Interviewer: The target is a HAMP domain-containing protein from unclassified Acidobacteriota, possibly just one domain of it, and the binder is an 87-residue minibinder.

Target sequence: MDWVSELRHGFRQLPTGQAAGVSFADREDAIGDVGREFNALAAALGEAGPGGLGREQVHALRNRLAGILAALHVLRAGEELSSEQKEELRDVFEEARKLDAAWRGGRA

Starting design: MSTVTLAEIREEFEEVLEEVKGKRVDANTLARLVLRFFRKIRELAEEVYEDDDDPDDVEESEEEDEKIEELGDLFFDFIDLLQELLD

Co-folded model of the target and the binder:
């Protein structure tokens, strides 16, 4: 599976609390770094439990998410992504904005 | 550094933006730098929350919490700026 497609699937699973880690996290480049940040994000959400998220936890989640999105924008500006991959990133950005809105809405 | 200000965070963002606009680094290297920047900010904020354990400084604790929440909003303002600059 292409890494952008895998990331899109991962983001769509995050609200369920059951997102699996992405396989490209083992890469030794920026794509790998994105994957490692995503896996850390997914793990933190899975460990939150039914008690919700505290303020420190929300900040850390928003920070990780923003970093992932910033890195994706930088990679989109580069020459390695296909037009199809860039289009799939729009879905990733949309899902990420929904997550941030939910976290700001006080679901702690 | 015991306190991080919004102005200092904005200056760090602008430095990253100038490197992107100047195309002085490749996309892989810059994306790695961006992720390191956000990790550093996360680590600094973690220190702020640890200092909030002081029971004698409740008013300062609330002010620091507000600054950190504003920082989250700034992150996503930065994302919007990147999208505009890179489109």

How does the binder sit?

Designer: The structures are computed rather than measured, so every effect on binding is a prediction too. The binder's second and third helices lie along a target helix rich in small residues. Binder Ala31, Leu35, Phe38 and Ile79 cover target Ala66, Gly67, Ala70 and Ala71. Charges surround this patch: binder Arg32 and Arg42 pair with target Asp33 and Glu37, while acidic residues on the third helix meet target arginines.

Interviewer: What does F76W do, on the third helix?

Designer: It is predicted to improve binding. Binder Phe76 rests against target Arg62, Leu65, Ala66 and Asp100. Tryptophan keeps those contacts, reaches Leu69, Ala96 and Arg97, and hydrogen-bonds to Asp100 and the Arg62 backbone. The larger ring probably fills the site better while offering an NH that phenylalanine lacks. This design becomes the parent.

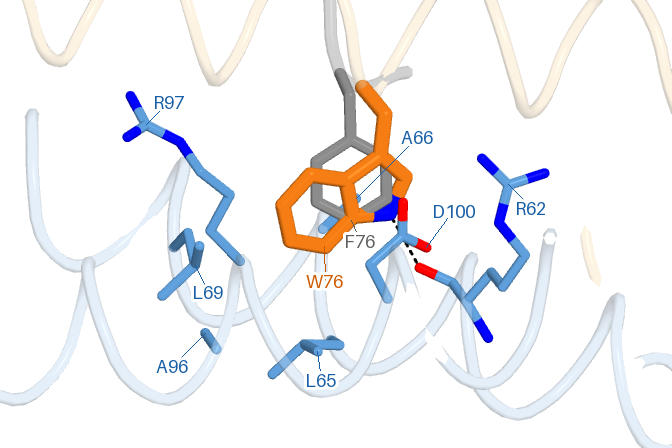
F76W among target Arg62, Leu65, Ala66, Leu69, Ala96, Arg97 and Asp100, with the old side chain gray, the new one orange and target residues blue. In every panel, a dashed line is a polar contact in that particular model; the text goes by what most predictions agree on, which may be fewer bonds.

Interviewer: And N28D together with I79V?

Designer: That design is predicted to bind worse. On the second helix, binder Asp28 keeps the asparagine's hydrogen bond to the target Ala30 backbone but puts a negative charge near target Asp29. The shorter Val79 still touches target Ala66 and Leu69 but loses Ala70. This pair alone cannot tell us which matters.

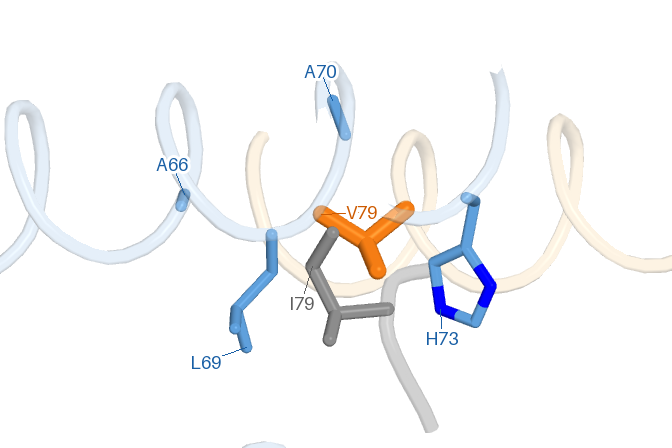
I79V beside target Ala66, Leu69, Ala70 and His73.

Interviewer: What about A45H, on the second helix?

Designer: It is expected to hurt. Alanine and histidine both touch target His59, so the extra bulk finds no new partner. Binder Tyr49 also loses its contact with His59, which may mean the new ring disturbs its neighbors.

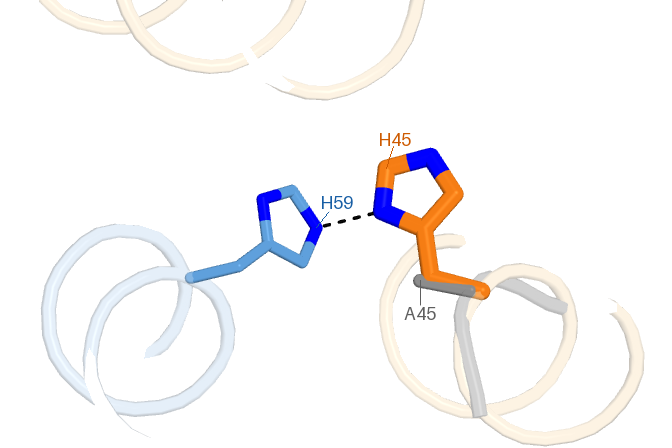
A45H next to target His59.

Interviewer: Suppose N28D comes with Y49M.

Designer: The combination is predicted to impair binding. Binder Asp28 again sits near the like charge of target Asp29. At the far end of the same helix, Tyr49 lies against target Arg55, Glu56 and His59, and methionine keeps only the latter two.

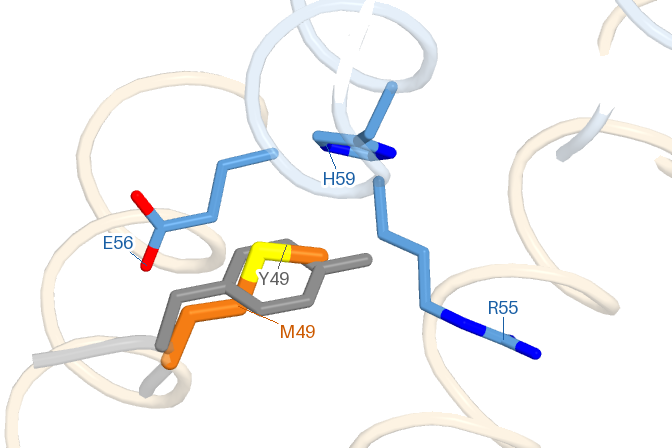
Y49M with target Arg55, Glu56 and His59.

Interviewer: How do E15A and Q83A fare together?

Designer: The design is predicted to bind more weakly. Binder position 15, on the first helix, has no stable target contact with either residue. On the third helix, Gln83 gives up a hydrogen bond to target Arg97, and the alanine touches His73 instead. Losing that bond might matter, but so might an indirect effect of E15A.

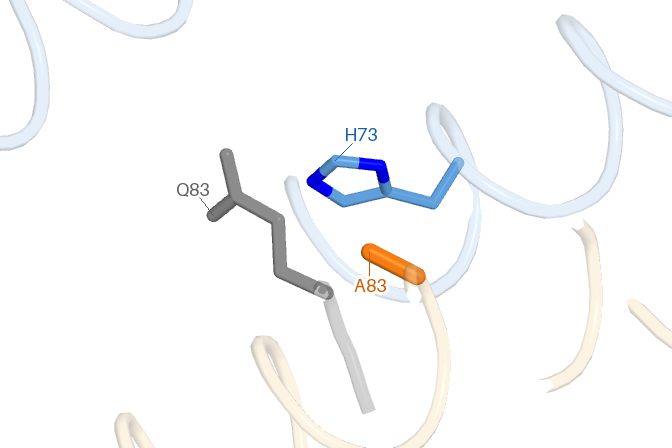
Q83A near target His73, with the old binder laid onto the new pose.

Interviewer: And V25Y with N28D?

Designer: Predicted binding is about the same, so the parent stays. Binder position 25 is in a loop, where neither valine nor tyrosine engages the target consistently. Asp28 retains the bond to the target Ala30 backbone, and its closeness to Asp29 brings no evident net cost here.

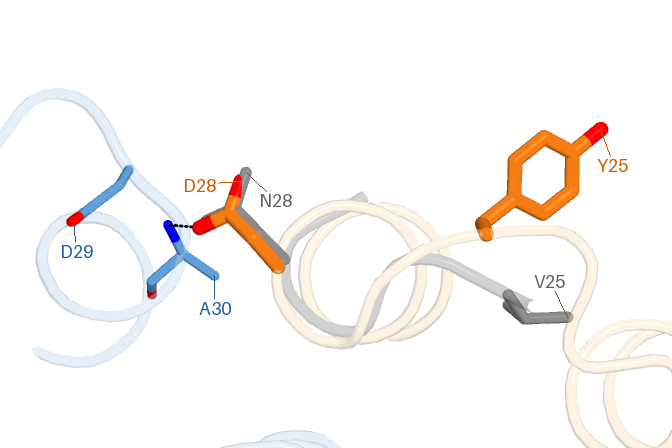
N28D and V25Y, with target Asp29 and Ala30.

Interviewer: What happens with A45M?

Designer: It is predicted to bind worse. Like histidine, methionine reaches only target His59, which alanine already touches. Across the interface, binder Val20 and Lys23 lose their contacts with target Ala77 and Gly78. Extra bulk may shift how the binder sits, though the local contacts don't show why.

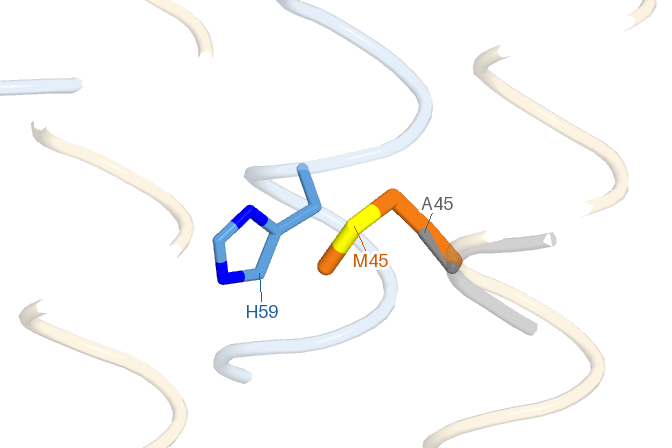
A45M against target His59.

Interviewer: And Y49M by itself?

Designer: That is expected to hurt. Methionine again loses target Arg55 while keeping Glu56 and His59. Tyrosine's broad ring probably spans these polar side chains better than a flexible chain can. This mutation could account for the earlier result with N28D.

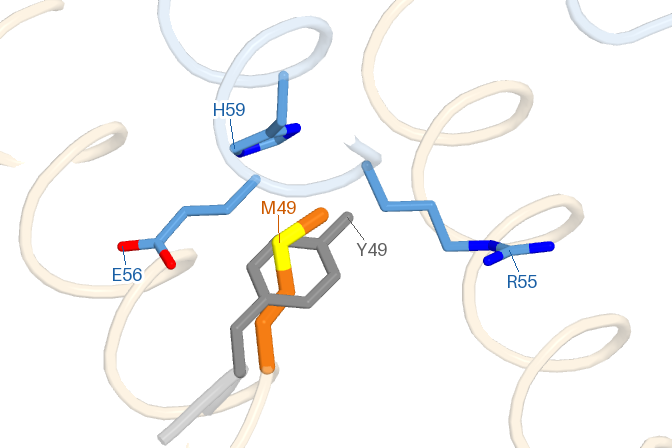
Y49M alongside target Arg55, Glu56 and His59.

Interviewer: What if A45M is combined with G72L, on the third helix?

Designer: The prediction is essentially unchanged, and neither mutation is kept. Binder Met45 still touches target His59. Gly72 only grazes target Arg62, whereas leucine meets His59, Arg62 and Asn63, and binder Tyr49 now hydrogen-bonds to His59. Since A45M alone is expected to hurt, leucine seems to compensate in this setting.

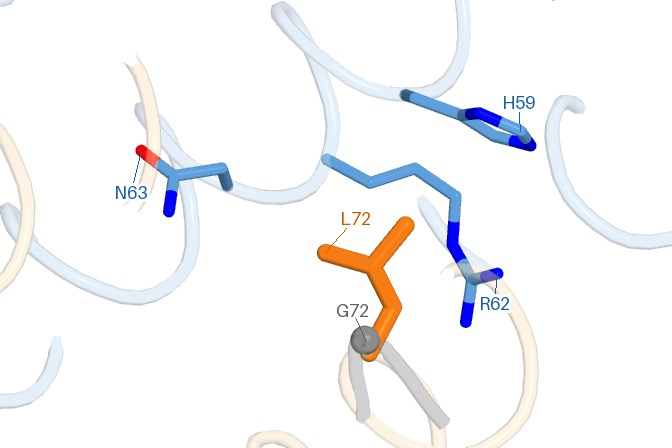
G72L among target His59, Arg62 and Asn63.

Interviewer: How about E66D, also on the third helix?

Designer: No real change in binding is predicted. Binder Glu66 only brushes target Arg55, while aspartate forms a salt bridge with it. Binder Asp65 and Glu69 already pair with that arginine, so another partner may add little. The parent stays.

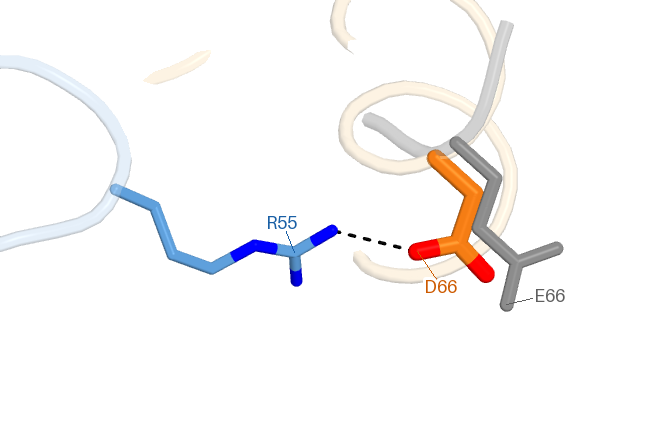
E66D near target Arg55.

Interviewer: And F75R, next to the tryptophan?

Designer: It is predicted to impair binding. In the parent, binder Phe75 makes only glancing contact with target Ala66. Arginine reaches Arg62, Asn63 and Ala66, but brings its positive charge close to that of Arg62. Repulsion, or the cost of tucking a charge between the proteins, may outweigh the added contact.

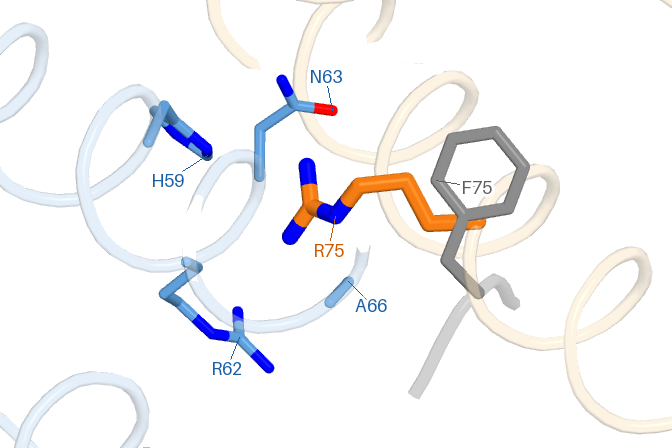
F75R with target His59, Arg62, Asn63 and Ala66.

Interviewer: What comes of D65V with Q83A?

Designer: This design is predicted to bind more tightly. The contacts don't readily explain it: binder Val65 gives up the salt bridge to target Arg55, and Ala83 gives up the hydrogen bond to target Arg97. Elsewhere, binder Asp77 gains a salt bridge to target Arg104, and Leu86 a backbone hydrogen bond to target Arg90. The third helix may settle differently, but neither mutation can be credited alone. Both join F76W in the new parent.

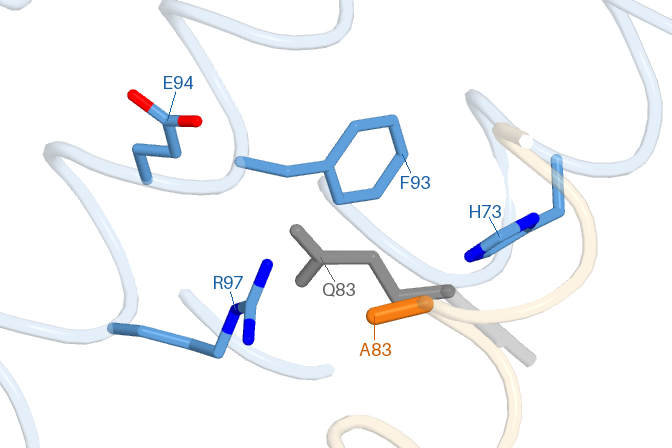
Q83A near target His73, Phe93, Glu94 and Arg97.

Interviewer: On that parent, what do G72L and I79V do?

Designer: The design is predicted to bind far worse. Binder Leu72 again reaches target His59, Arg62 and Asn63, where glycine makes little contact. Val79 keeps only target Leu69, losing Ala66 and Ala70. Adding bulk at one point and removing it two turns away may spoil the helix's fit.

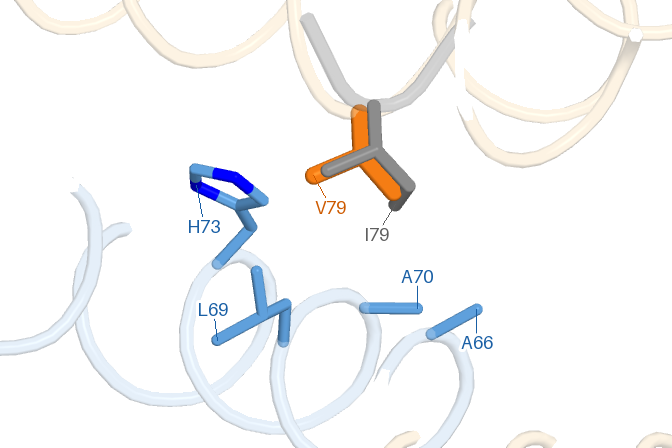
I79V with target Ala66, Leu69, Ala70 and His73.

Interviewer: What about R32Y and L35F, on the second helix?

Designer: They are expected to hurt badly. Binder Tyr32 loses arginine's salt bridge to target Asp33 and its contacts with Asp29 and Ala30. Phe35 keeps leucine's contacts with target Asp33, Val34, Gly67 and Ala71, and adds Glu37 and Ile68. The binder's first helix also loses touch with target Val74 and Ala77. The missing charge, the larger ring or both could be responsible.

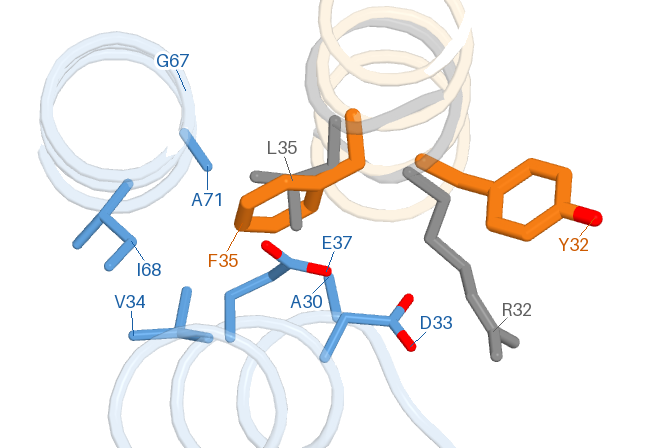
L35F and R32Y amid target Ala30, Asp33, Val34, Glu37, Gly67, Ile68 and Ala71.

Interviewer: And A31F with L86F?

Designer: That pair is predicted to impair binding severely. The complex cannot be modelled reliably, so the new contacts are unknown. In the parent, binder Ala31 nestles against target Ala71, Val74 and Leu75, while Leu86, at the end of the third helix, meets target His73, Arg76 and Phe93. A ring plausibly won't fit in the alanine's place, but the two mutations aren't separated.

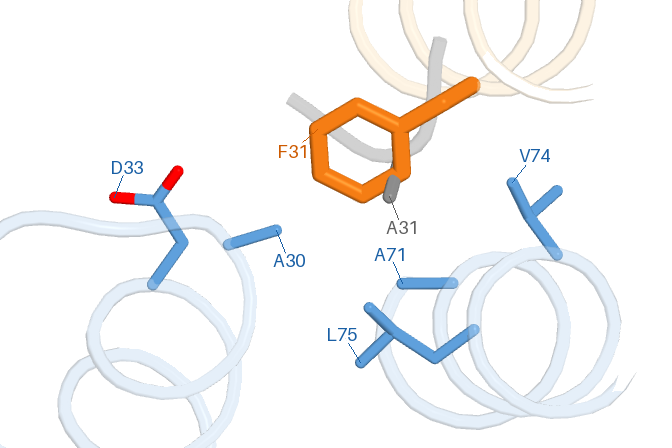
A31F with target Ala30, Asp33, Ala71, Val74 and Leu75.

Interviewer: What does N28D do on its own?

Designer: It is predicted to leave binding much as it is, and isn't kept. Binder Asp28 preserves the hydrogen bond to the target Ala30 backbone and now touches Asp29 despite their like charges. Its tolerance here suggests that I79V and Y49M drove the earlier losses.

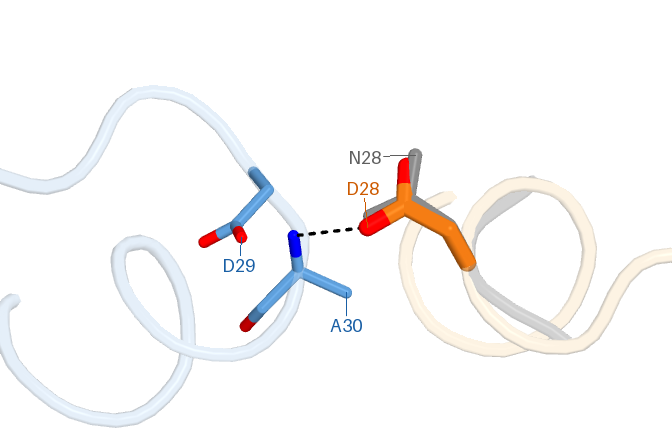
N28D beside target Asp29 and Ala30.

Interviewer: How does F75E fare?

Designer: It is predicted to bind more weakly. Binder Phe75 has no persistent target contact in this parent, while glutamate hydrogen-bonds to target Asn63. However, binder Asp77 loses its salt bridge to target Arg104. With either charge expected to hurt at position 75, I infer that the nonpolar ring helps support the binder's helices.

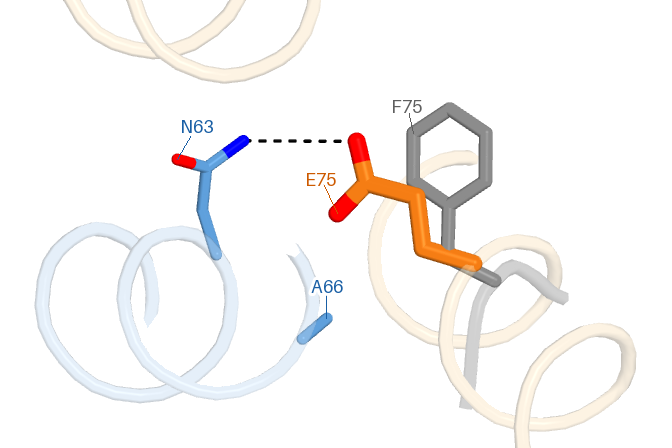
F75E near target Asn63 and Ala66.

Interviewer: And G72L alone?

Designer: It is predicted to bind much worse. Leucine again reaches past glycine to target His59, Arg62 and Asn63, while binder Leu17 and Asp73 lose close contact with target Ala77 and Arg104, respectively. Yet it was tolerated with A45M on the earlier parent. Its effect seems to depend on the surrounding residues, and these contacts don't explain the difference.

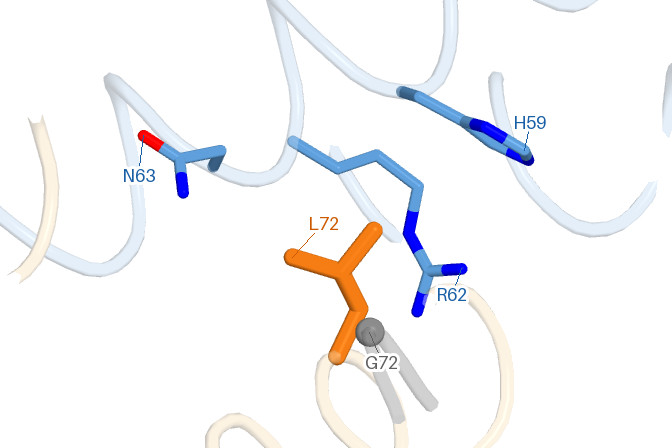
G72L against target His59, Arg62 and Asn63.

Interviewer: What about I79V alone?

Designer: It is expected to hurt greatly. Binder Val79 keeps target Ala66 and Leu69 but loses Ala70, as in both pairings, and binder Leu17 and Val20 lose target Ala77. Because the target's alanines are so short, the binder probably needs isoleucine's extra carbon to close the gap.

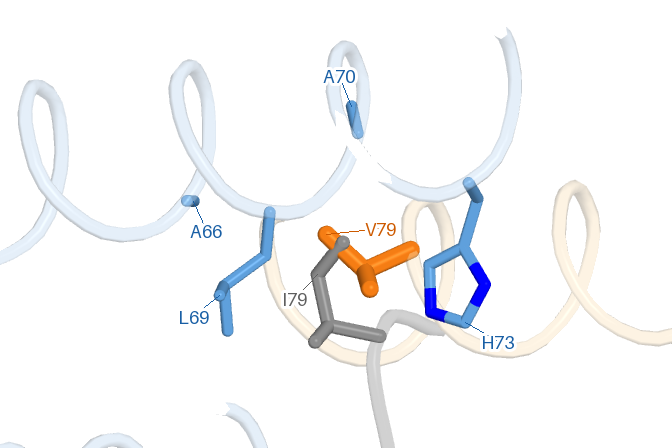
I79V facing target Ala66, Leu69, Ala70 and His73.

Interviewer: Which design comes out best overall?

Designer: The one carrying D65V, F76W and Q83A. It is predicted to bind far better than the start, and its interface is modelled with confidence.

Final design: MSTVTLAEIREEFEEVLEEVKGKRVDANTLARLVLRFFRKIRELAEEVYEDDDDPDDVEESEEEVEKIEELGDLFWDFIDLLAELLD

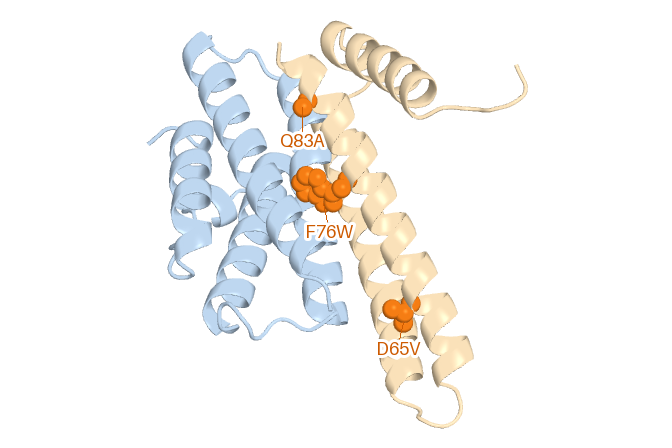
The whole final complex, with the target pale blue, the binder pale orange and the side chains that differ from the start as orange spheres.

Interviewer: So what does this target want from a binder?

Designer: The predictions favor a close nonpolar fit over the target's small central residues. Binder Ala31, Leu35, Phe38 and Ile79 provide it, and the full length of Ile79 appears important. Beside them, position 76 favors tryptophan, a large ring that can also donate a hydrogen bond. Tyr49 suits the polar end near target Arg55, and position 75 favors phenylalanine over either charge.

Around the edge, the best model pairs binder Arg32 and Arg42 with target Asp33 and Glu37, and binder Asp73 and Asp77 with target arginines. Not every polar contact is needed, since valine at 65 and alanine at 83 are favored together.

The predictions argue against enlarging binder Ala45 or Gly72 on its own, shortening Ile79, or introducing aromatic pairs at 31 and 86 or at 32 and 35. Extra contacts alone are a poor guide to predicted binding.